Biochemist: The target is a family 2 glycosyl transferase from Bacillales, possibly just one domain of it: MLPKVSIIIPFYNDPYVDQAIVSALYQTYPNVEIIVVDDGSTKHQDVIAPYRSRIIYLGKANGGTGSALNYGIKMATGKYVA

The starting nanobody, numbered sequentially along its chain, is: QVQLVESGGGVVQTGDSLMLSCTVSGHTSGIFTPGWFRQTPRKQREFVAAINSLNDEEIYGNSVKGRFTVSRDNAKNMVYLRMNSLKPEDTAVYFCAVANAYISGVVRPQFFDYWGQGTQVTVSS

Computed backbone of the complex, before any changes:
């Protein structure tokens, strides 16, 4: 039984956030949950659409990267957080 | 203070339709996701449906996809769950819930900040 790892990806108006998601999905470790925290983006949310069923997406009011990471950690269920 | 009140539950027959309503008072922020969960006595609370405020994207649990429709009416502060083709396994207490976040993808009860008291739906065979 492999412990779950939570990968938290903060997102704010980054047109390349899908590259971070793909990198997390290509991990060889099988027991991961991917949490994208949208820190109040106004654009580029559409790049996440192909991955929607394979991730947790949580959008919140803008509060900065630290705020986004803290929110992701609060919602994570993995034994380890990355 | 956000308050959620469900209504519309009852006893129906297999194959019937039923619509649940949820009144959302106390105004959430502009970033929110109302949704529906259900609970049977011996199981964990199960996600049913949600509709986020970003683009009115609808998200459904696998067991209800194609049969249930979630909707909302912002002018009336209402959230609805239209349940078609009801089965005995749909028998549960149905809870309205609201998250102070836009939710897309995988949905868990821990993402929701506010919960109603629930309304019973019973589907007879």

Every structure and binding outcome here comes from computation, and none from measurement.

Is there any binding benefit from changing the binder's Ser104 to Ala and Phe111 to Gln, both in CDR3?

Structural biologist: No predicted benefit, no harm. Ala104 loses the side-chain hydrogen bond to the target's Arg52 but keeps the backbone pairing with its Tyr57. Gln111 retains Leu58 from the target's hydrophobic Ile56, Leu58 and Met75 patch, while the binder's Gln110 gains contact with target Thr77. The starting design remains the running best.

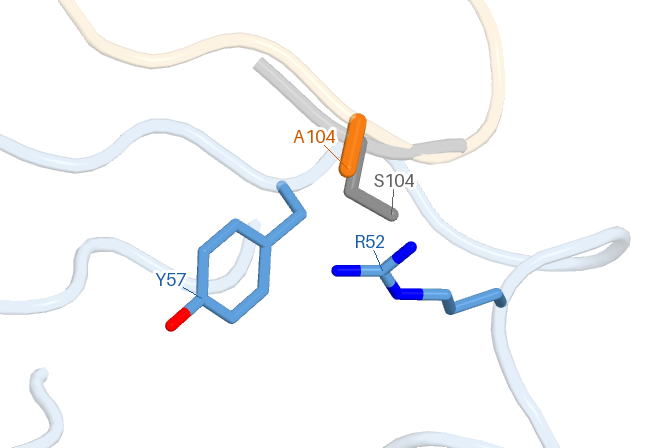
Ser104 to Ala near target Arg52 and Tyr57, with old side chains gray, new ones orange and target residues blue. Dashes in these pictures mark polar contacts in a single prediction; some don't hold up in repeat predictions, and the text doesn't count them.

Biochemist: Indicate whether Glu57 to Lys, in CDR2, raises, lowers or preserves binding.

Structural biologist: It's predicted to preserve it. Glu57 forms a salt bridge with the target's Arg52, whereas Lys57 finds no lasting partner. That bridge therefore seems dispensable. The edit isn't kept.

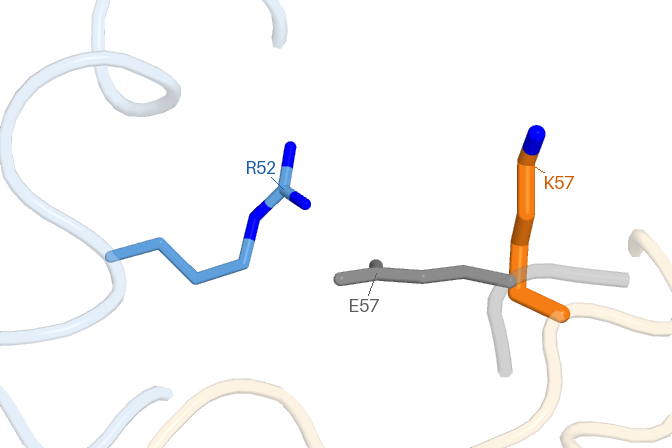
Glu57 to Lys, with target Arg52.

Biochemist: Could you help me understand how Ala101 to Ser with Phe111 to Gly, both in CDR3, affects recognition?

Structural biologist: Predicted recognition suffers, and the mutant has no reliable placement. Ala101 only grazes the target's Gly59 and Tyr71, while Phe111 covers the hydrophobic patch. Stripping that side chain away could be costly, but I can't separate it from the serine's effect.

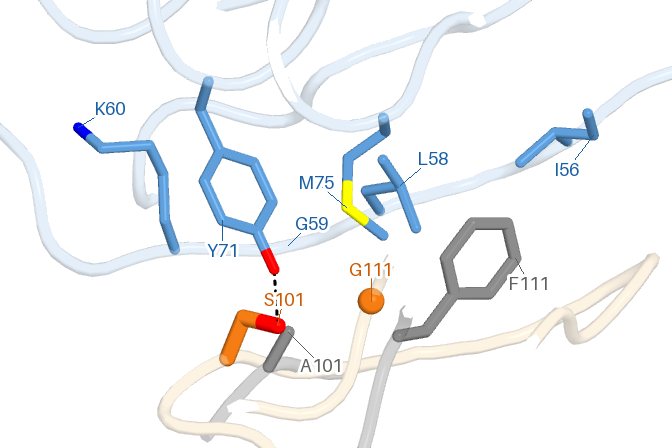
Phe111 to Gly and Ala101 to Ser, with target Ile56, Leu58, Gly59, Tyr71 and Met75.

Biochemist: Does Gly105 to Leu, in CDR3, make the association less stable?

Structural biologist: No, modelled stability is about the same. Leucine rests against the target's Arg52, which glycine hardly reaches. However, the binder's Ser104 stops packing there, and its Val106 loses a backbone hydrogen bond to target Ile55. Gain and loss may cancel, and glycine stays.

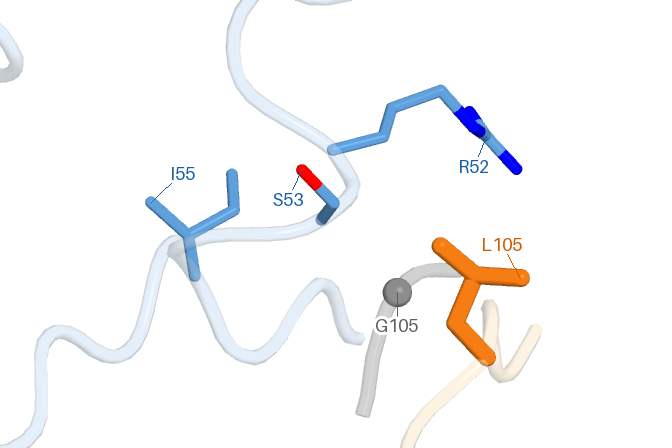
Gly105 to Leu, with target Arg52, Ser53 and Ile55.

Biochemist: Would Ser104 to Val leave the binder binding any differently from the running best?

Structural biologist: Essentially no differently, by prediction. Valine lacks the hydroxyl that bonds to the target's Arg52, but still lies against Arg52 and Tyr57 and keeps the backbone pairing. Elsewhere, binder Asp113 gains a salt bridge with target Lys74, and Val106 loses its backbone bond. We keep the starting design.

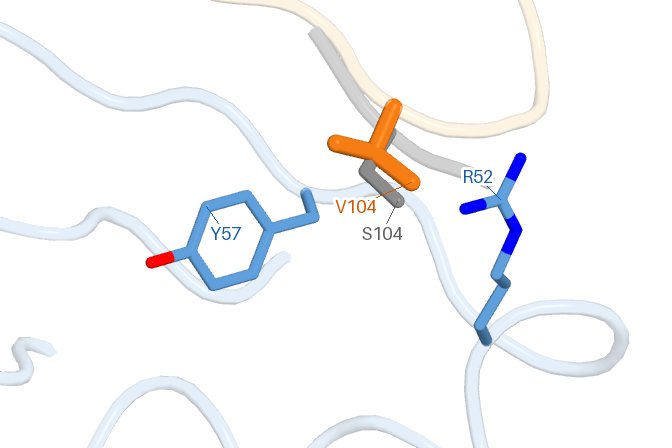
Ser104 to Val, with target Arg52 and Tyr57.

Biochemist: Is Tyr102 to Ser with Ser104 to Lys, both in CDR3, neutral for binding?

Structural biologist: No, it's predicted to be beneficial, and this mutant becomes the running best. Ser102 keeps tyrosine's packing and backbone bond at the target's Gly59, so the ring appears unnecessary. Lys104 stays paired with target Tyr57 but gives up Arg52. These contacts don't explain the gain, and neither edit can claim it alone.

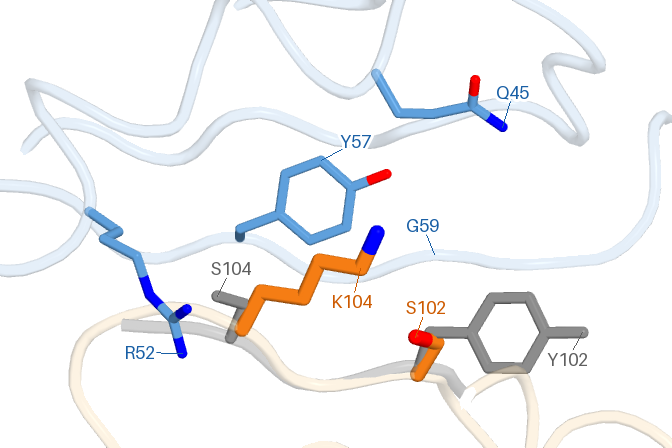
Ser104 to Lys and Tyr102 to Ser, with target Arg52, Tyr57 and Gly59.

Biochemist: Any binding benefit from Ala101 to Val?

Structural biologist: Yes, a predicted benefit. Valine sits against the target's Gly59 and Tyr71, which alanine only brushes. Its extra methyl groups probably fill a small gap, outweighing the contact lost between Ile31 of CDR1 and target Ala61. Val101 joins the running best.

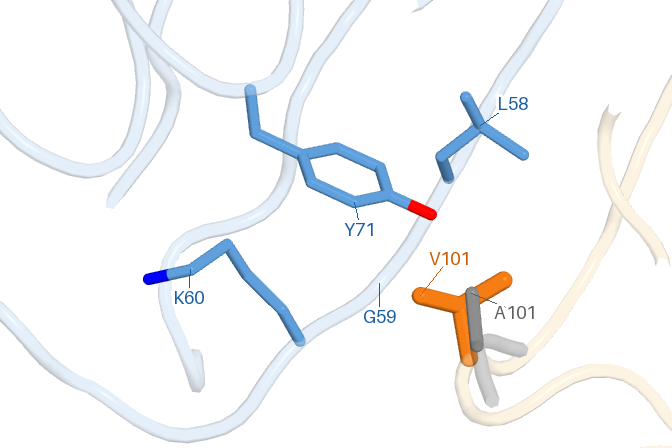
Ala101 to Val, with target Leu58, Gly59, Lys60 and Tyr71.

Biochemist: Do Ser102 to Phe, Lys104 to Arg and Val106 to Ala together raise, lower or preserve binding?

Structural biologist: They lower it in the model. Phe102 adds packing on the target's Tyr57 and Gly59, but Arg104 puts positive charge beside its Arg52, and the binder's Glu57 loses its salt bridge. Ala106 keeps target Ile56 but loses both packing and backbone bonding with Ile55. Repulsion and lost packing are both plausible causes, and the mutant is dropped.

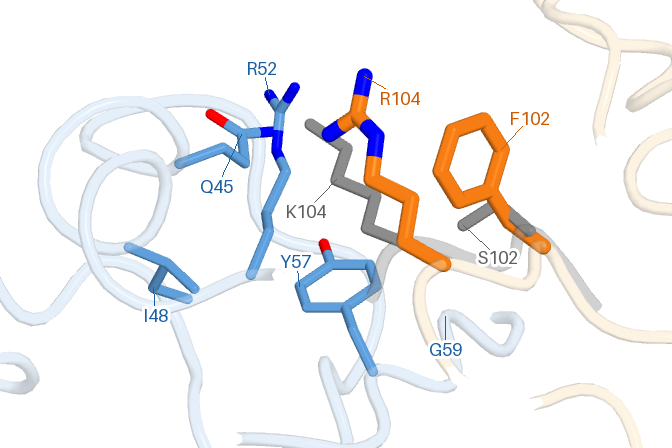
Lys104 to Arg and Ser102 to Phe, with target Ile48, Arg52, Tyr57 and Gly59.

Biochemist: I wonder how recognition responds to Ile59 to Pro in CDR2, plus Ile103 to Phe and Arg108 to Ile in CDR3.

Structural biologist: Predicted recognition suffers badly, with no dependable binding arrangement. In the running best, Ile59 makes no persistent contact and Ile103 skims the target's Tyr57 and Leu58. Arg108, though near target Lys4, forms a salt bridge with Glu33 and a hydrogen bond with Thr77. Isoleucine can make neither, but proline or the bulky ring might also distort the binder.

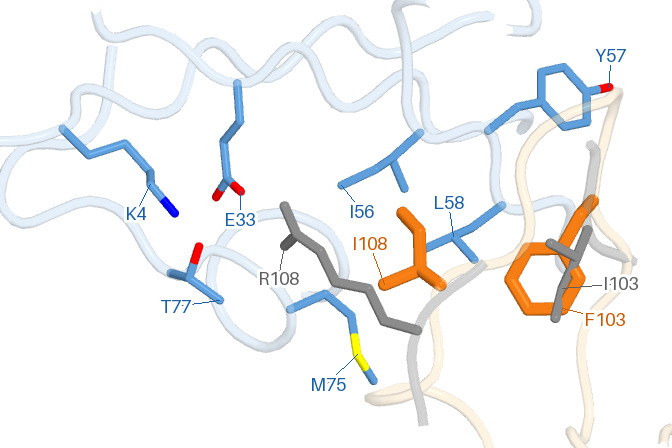
Arg108 to Ile and Ile103 to Phe, laid onto the earlier design's pose, with target Glu33, Tyr57, Leu58 and Thr77.

Biochemist: Does Val101 to Tyr with Gly105 to Glu destabilise the association?

Structural biologist: Yes, it's predicted to be far less stable, and the mutant's position is uncertain. Tyrosine may be too large for valine's place against the target's Gly59 and Tyr71. Glutamate adds bulk and charge near its Arg52 and Ile55. This pair alone can't apportion the blame.

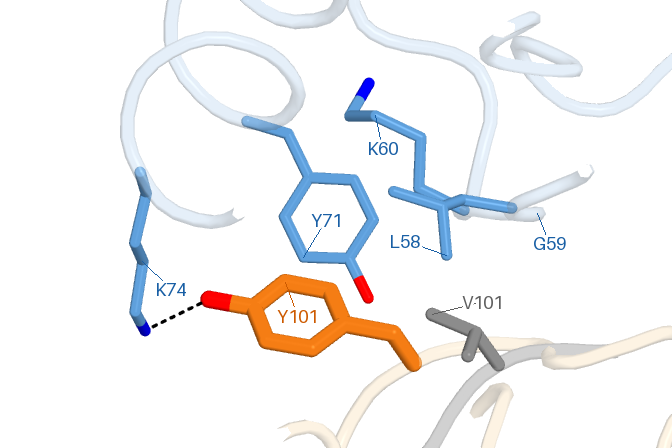
Val101 to Tyr, with target Leu58, Gly59, Lys60 and Tyr71.

Biochemist: Would Gly105 to Phe bind any differently from the running best?

Structural biologist: Yes, more weakly, the model suggests. The ring reaches the target's Ile48, Arg52, Ile55 and Tyr57, much more than glycine does. Yet the binder's Val106 loses its packing and backbone bond with Ile55, and its Glu57 loses the salt bridge. Leucine is tolerated here, so I infer that the larger ring displaces its neighbours at too high a price.

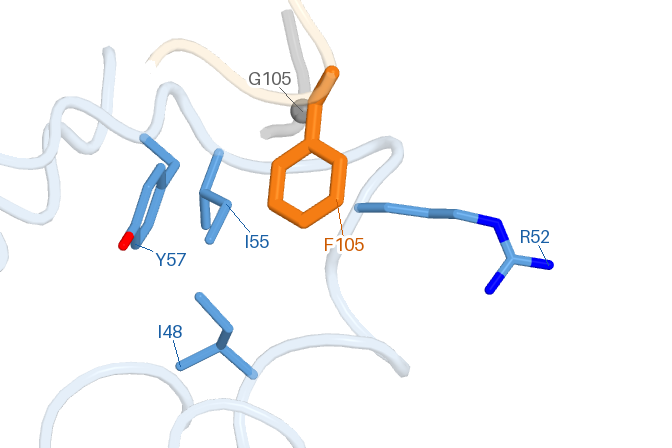
Gly105 to Phe, with target Ile48, Arg52, Ile55 and Tyr57.

Biochemist: Is combining Val101 to Gly, Arg108 to Tyr and Phe111 to Tyr a neutral change?

Structural biologist: No, it's predicted to be severely detrimental, leaving no trustworthy pose. Glycine removes the side chain facing the target's Tyr71, Tyr108 can't form a salt bridge with its Glu33, and Tyr111 brings a hydroxyl to the hydrophobic patch. Any of these could contribute.

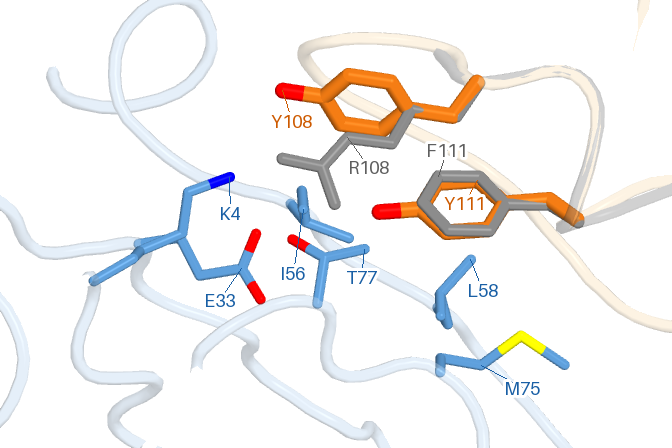
Phe111 to Tyr and Arg108 to Tyr, laid onto the earlier design's pose, with target Glu33, Ile56, Leu58, Met75 and Thr77.

Biochemist: Any benefit from Val101 to Tyr with Lys104 to Ile?

Structural biologist: None. It's a major predicted liability, again without a convincing placement. Lys104 lies along the target's Ile48 and Tyr57, and isoleucine is shorter and branched. Since position 104 accepts the similarly branched valine, I suspect crowding by Tyr101.

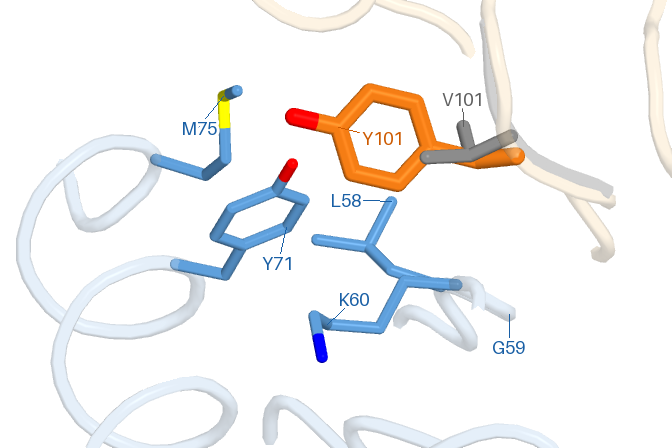
Val101 to Tyr, with target Gly59, Tyr71 and Met75.

Biochemist: Indicate whether Glu57 to Tyr with Lys104 to Ser raises, lowers or preserves binding.

Structural biologist: It preserves predicted binding. The binder's new tyrosine leans on the target's Arg52 in place of the salt bridge. Ser104 loses lysine's packing but keeps the backbone bond to target Tyr57, and binder Ile31 regains target Ala61. Both edited positions seem permissive, and the running best stands.

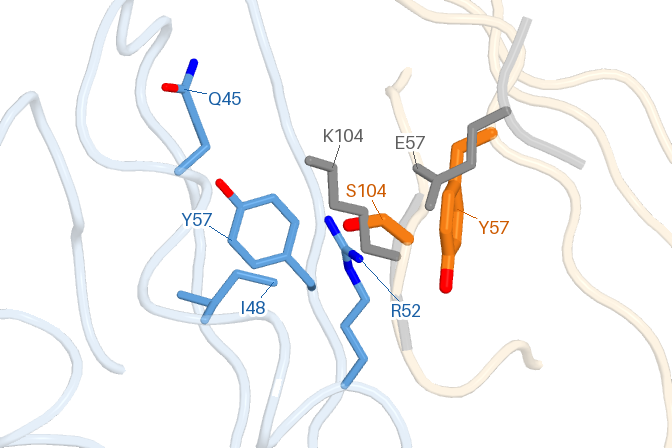
Lys104 to Ser and Glu57 to Tyr, with target Ile48, Arg52 and Tyr57.

Biochemist: Could you help me understand what Val101 to Tyr alone does to recognition?

Structural biologist: Modelled recognition suffers greatly, and no pose is well supported. This edit is therefore enough to account for both earlier mutants containing it. The space by the target's Gly59 and Tyr71 apparently suits valine, with alanine underfilling it and tyrosine overfilling it.

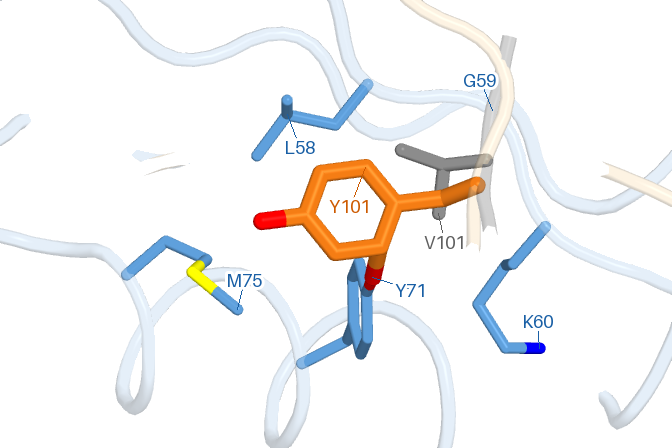
Val101 to Tyr alone, with target Leu58, Gly59 and Tyr71.

Biochemist: Does Lys104 to Asp with Val106 to Ile make the association less stable?

Structural biologist: No, it's predicted to become more stable, giving a new running best. Asp104 forms a salt bridge with the target's Arg52 while staying paired with Tyr57. The longer Ile106 keeps valine's contacts with target Ile55 and Ile56 and reaches Arg54. Binder Leu54 and Val101 also pick up target Tyr57 and Lys60, respectively. Either edit could be responsible.

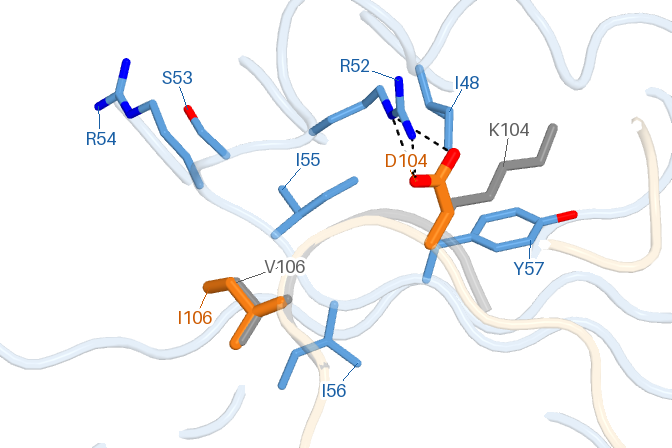
Lys104 to Asp and Val106 to Ile, with target Arg52, Arg54, Ile55, Ile56 and Tyr57.

Biochemist: Would changing Asp104 back to Lys make it bind any differently?

Structural biologist: No, essentially no differently in the prediction. The salt bridge goes, as do those added Leu54 and Val101 contacts, but Lys104 packs against the target's Arg52 and hydrogen-bonds to it through backbone. Reversing the charge matters little, which points to Ile106 as the likelier source of the previous gain. Asp104 stays in the running best.

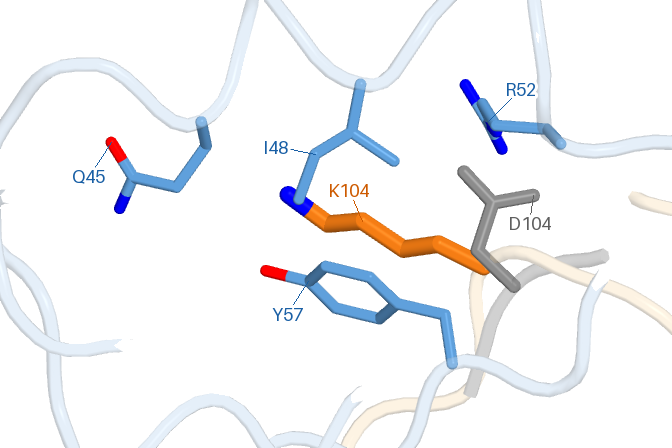
Asp104 to Lys, with target Ile48, Arg52 and Tyr57.

Biochemist: Is Ile103 to Arg neutral as far as binding goes?

Structural biologist: No, it's predicted to be highly detrimental, and the complex can't be placed with confidence. Ile103 has only glancing contact with the target's Tyr57 and Leu58, so lost contacts hardly explain this. It may help shape CDR3, or a long charged side chain may fit poorly there.

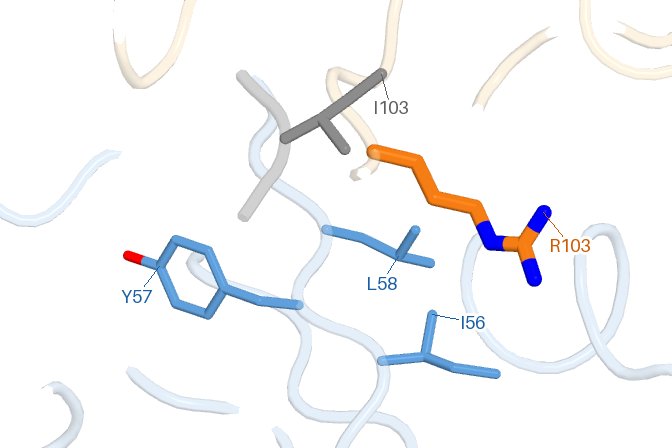
Ile103 to Arg, with target Ile56, Tyr57 and Leu58.

Biochemist: Any binding benefit from Ser102 to Gln, Asp104 to Lys and Gln110 to Ser, all in CDR3?

Structural biologist: Yes, a predicted benefit, and all three are carried forward. Gln102 keeps the backbone bond to the target's Gly59 and adds packing there. Lys104 again trades the salt bridge for other contacts with target Arg52, while position 110 only skims target Met75 either way. The lysine edit is neutral alone, so Gln102 or Ser110 probably contributes, though neither is isolated.

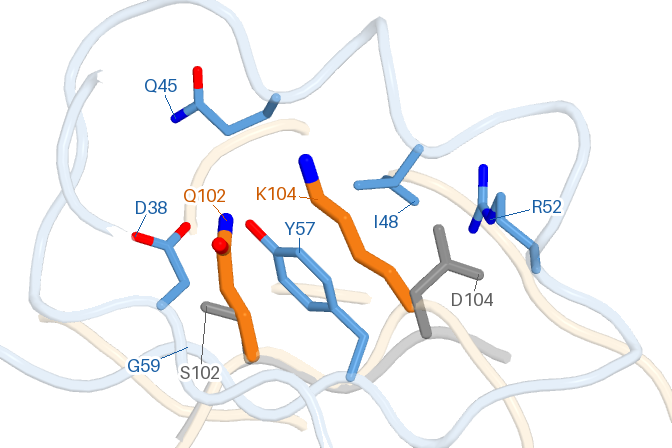
Asp104 to Lys and Ser102 to Gln, with target Arg52, Tyr57 and Gly59.

Biochemist: Which design is best overall?

Structural biologist: That last mutant, which has a confidently modelled interface and is predicted to bind far better than the start. It carries Ala101 to Val, Tyr102 to Gln, Ser104 to Lys, Val106 to Ile and Gln110 to Ser.

Its sequence is: QVQLVESGGGVVQTGDSLMLSCTVSGHTSGIFTPGWFRQTPRKQREFVAAINSLNDEEIYGNSVKGRFTVSRDNAKNMVYLRMNSLKPEDTAVYFCAVANVQIKGIVRPSFFDYWGQGTQVTVSS

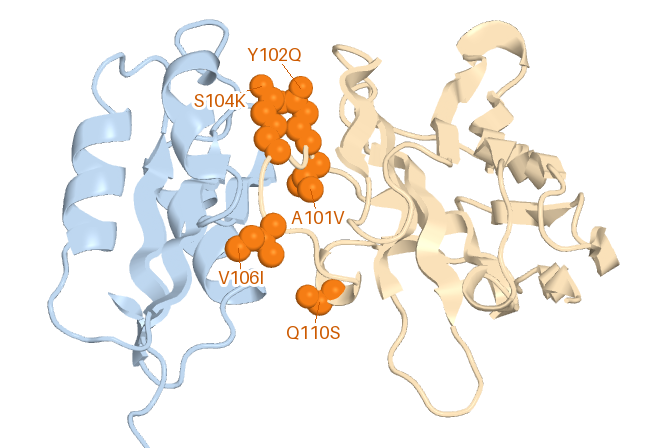
The whole final complex, with the target pale blue, the binder pale orange and side chains that differ from the start as orange spheres.

Biochemist: So what does this target want from a binder?

Structural biologist: The predictions favor a CDR3 running alongside the target's strand, with binder positions 102, 104 and 106 making backbone bonds to Gly59, Tyr57 and Ile55. They most clearly favor valine at 101, a compact hydrophobic side chain against target Gly59 and Tyr71. Isoleucine appears to suit 106, and serine or glutamine suits 102. Position 104 accepts small or charged residues, and the binder's Glu57 is replaceable.

The best designs also keep Arg108 against target Glu33 and Thr77, and Phe111 on the hydrophobic patch. Neither is changed alone, though, and one mutant tolerates glutamine at 111.

The predictions argue against tyrosine at 101, arginine in place of Ile103 and phenylalanine at 105. They favor filling small gaps while preserving the backbone pairing over adding bulk for extra contact.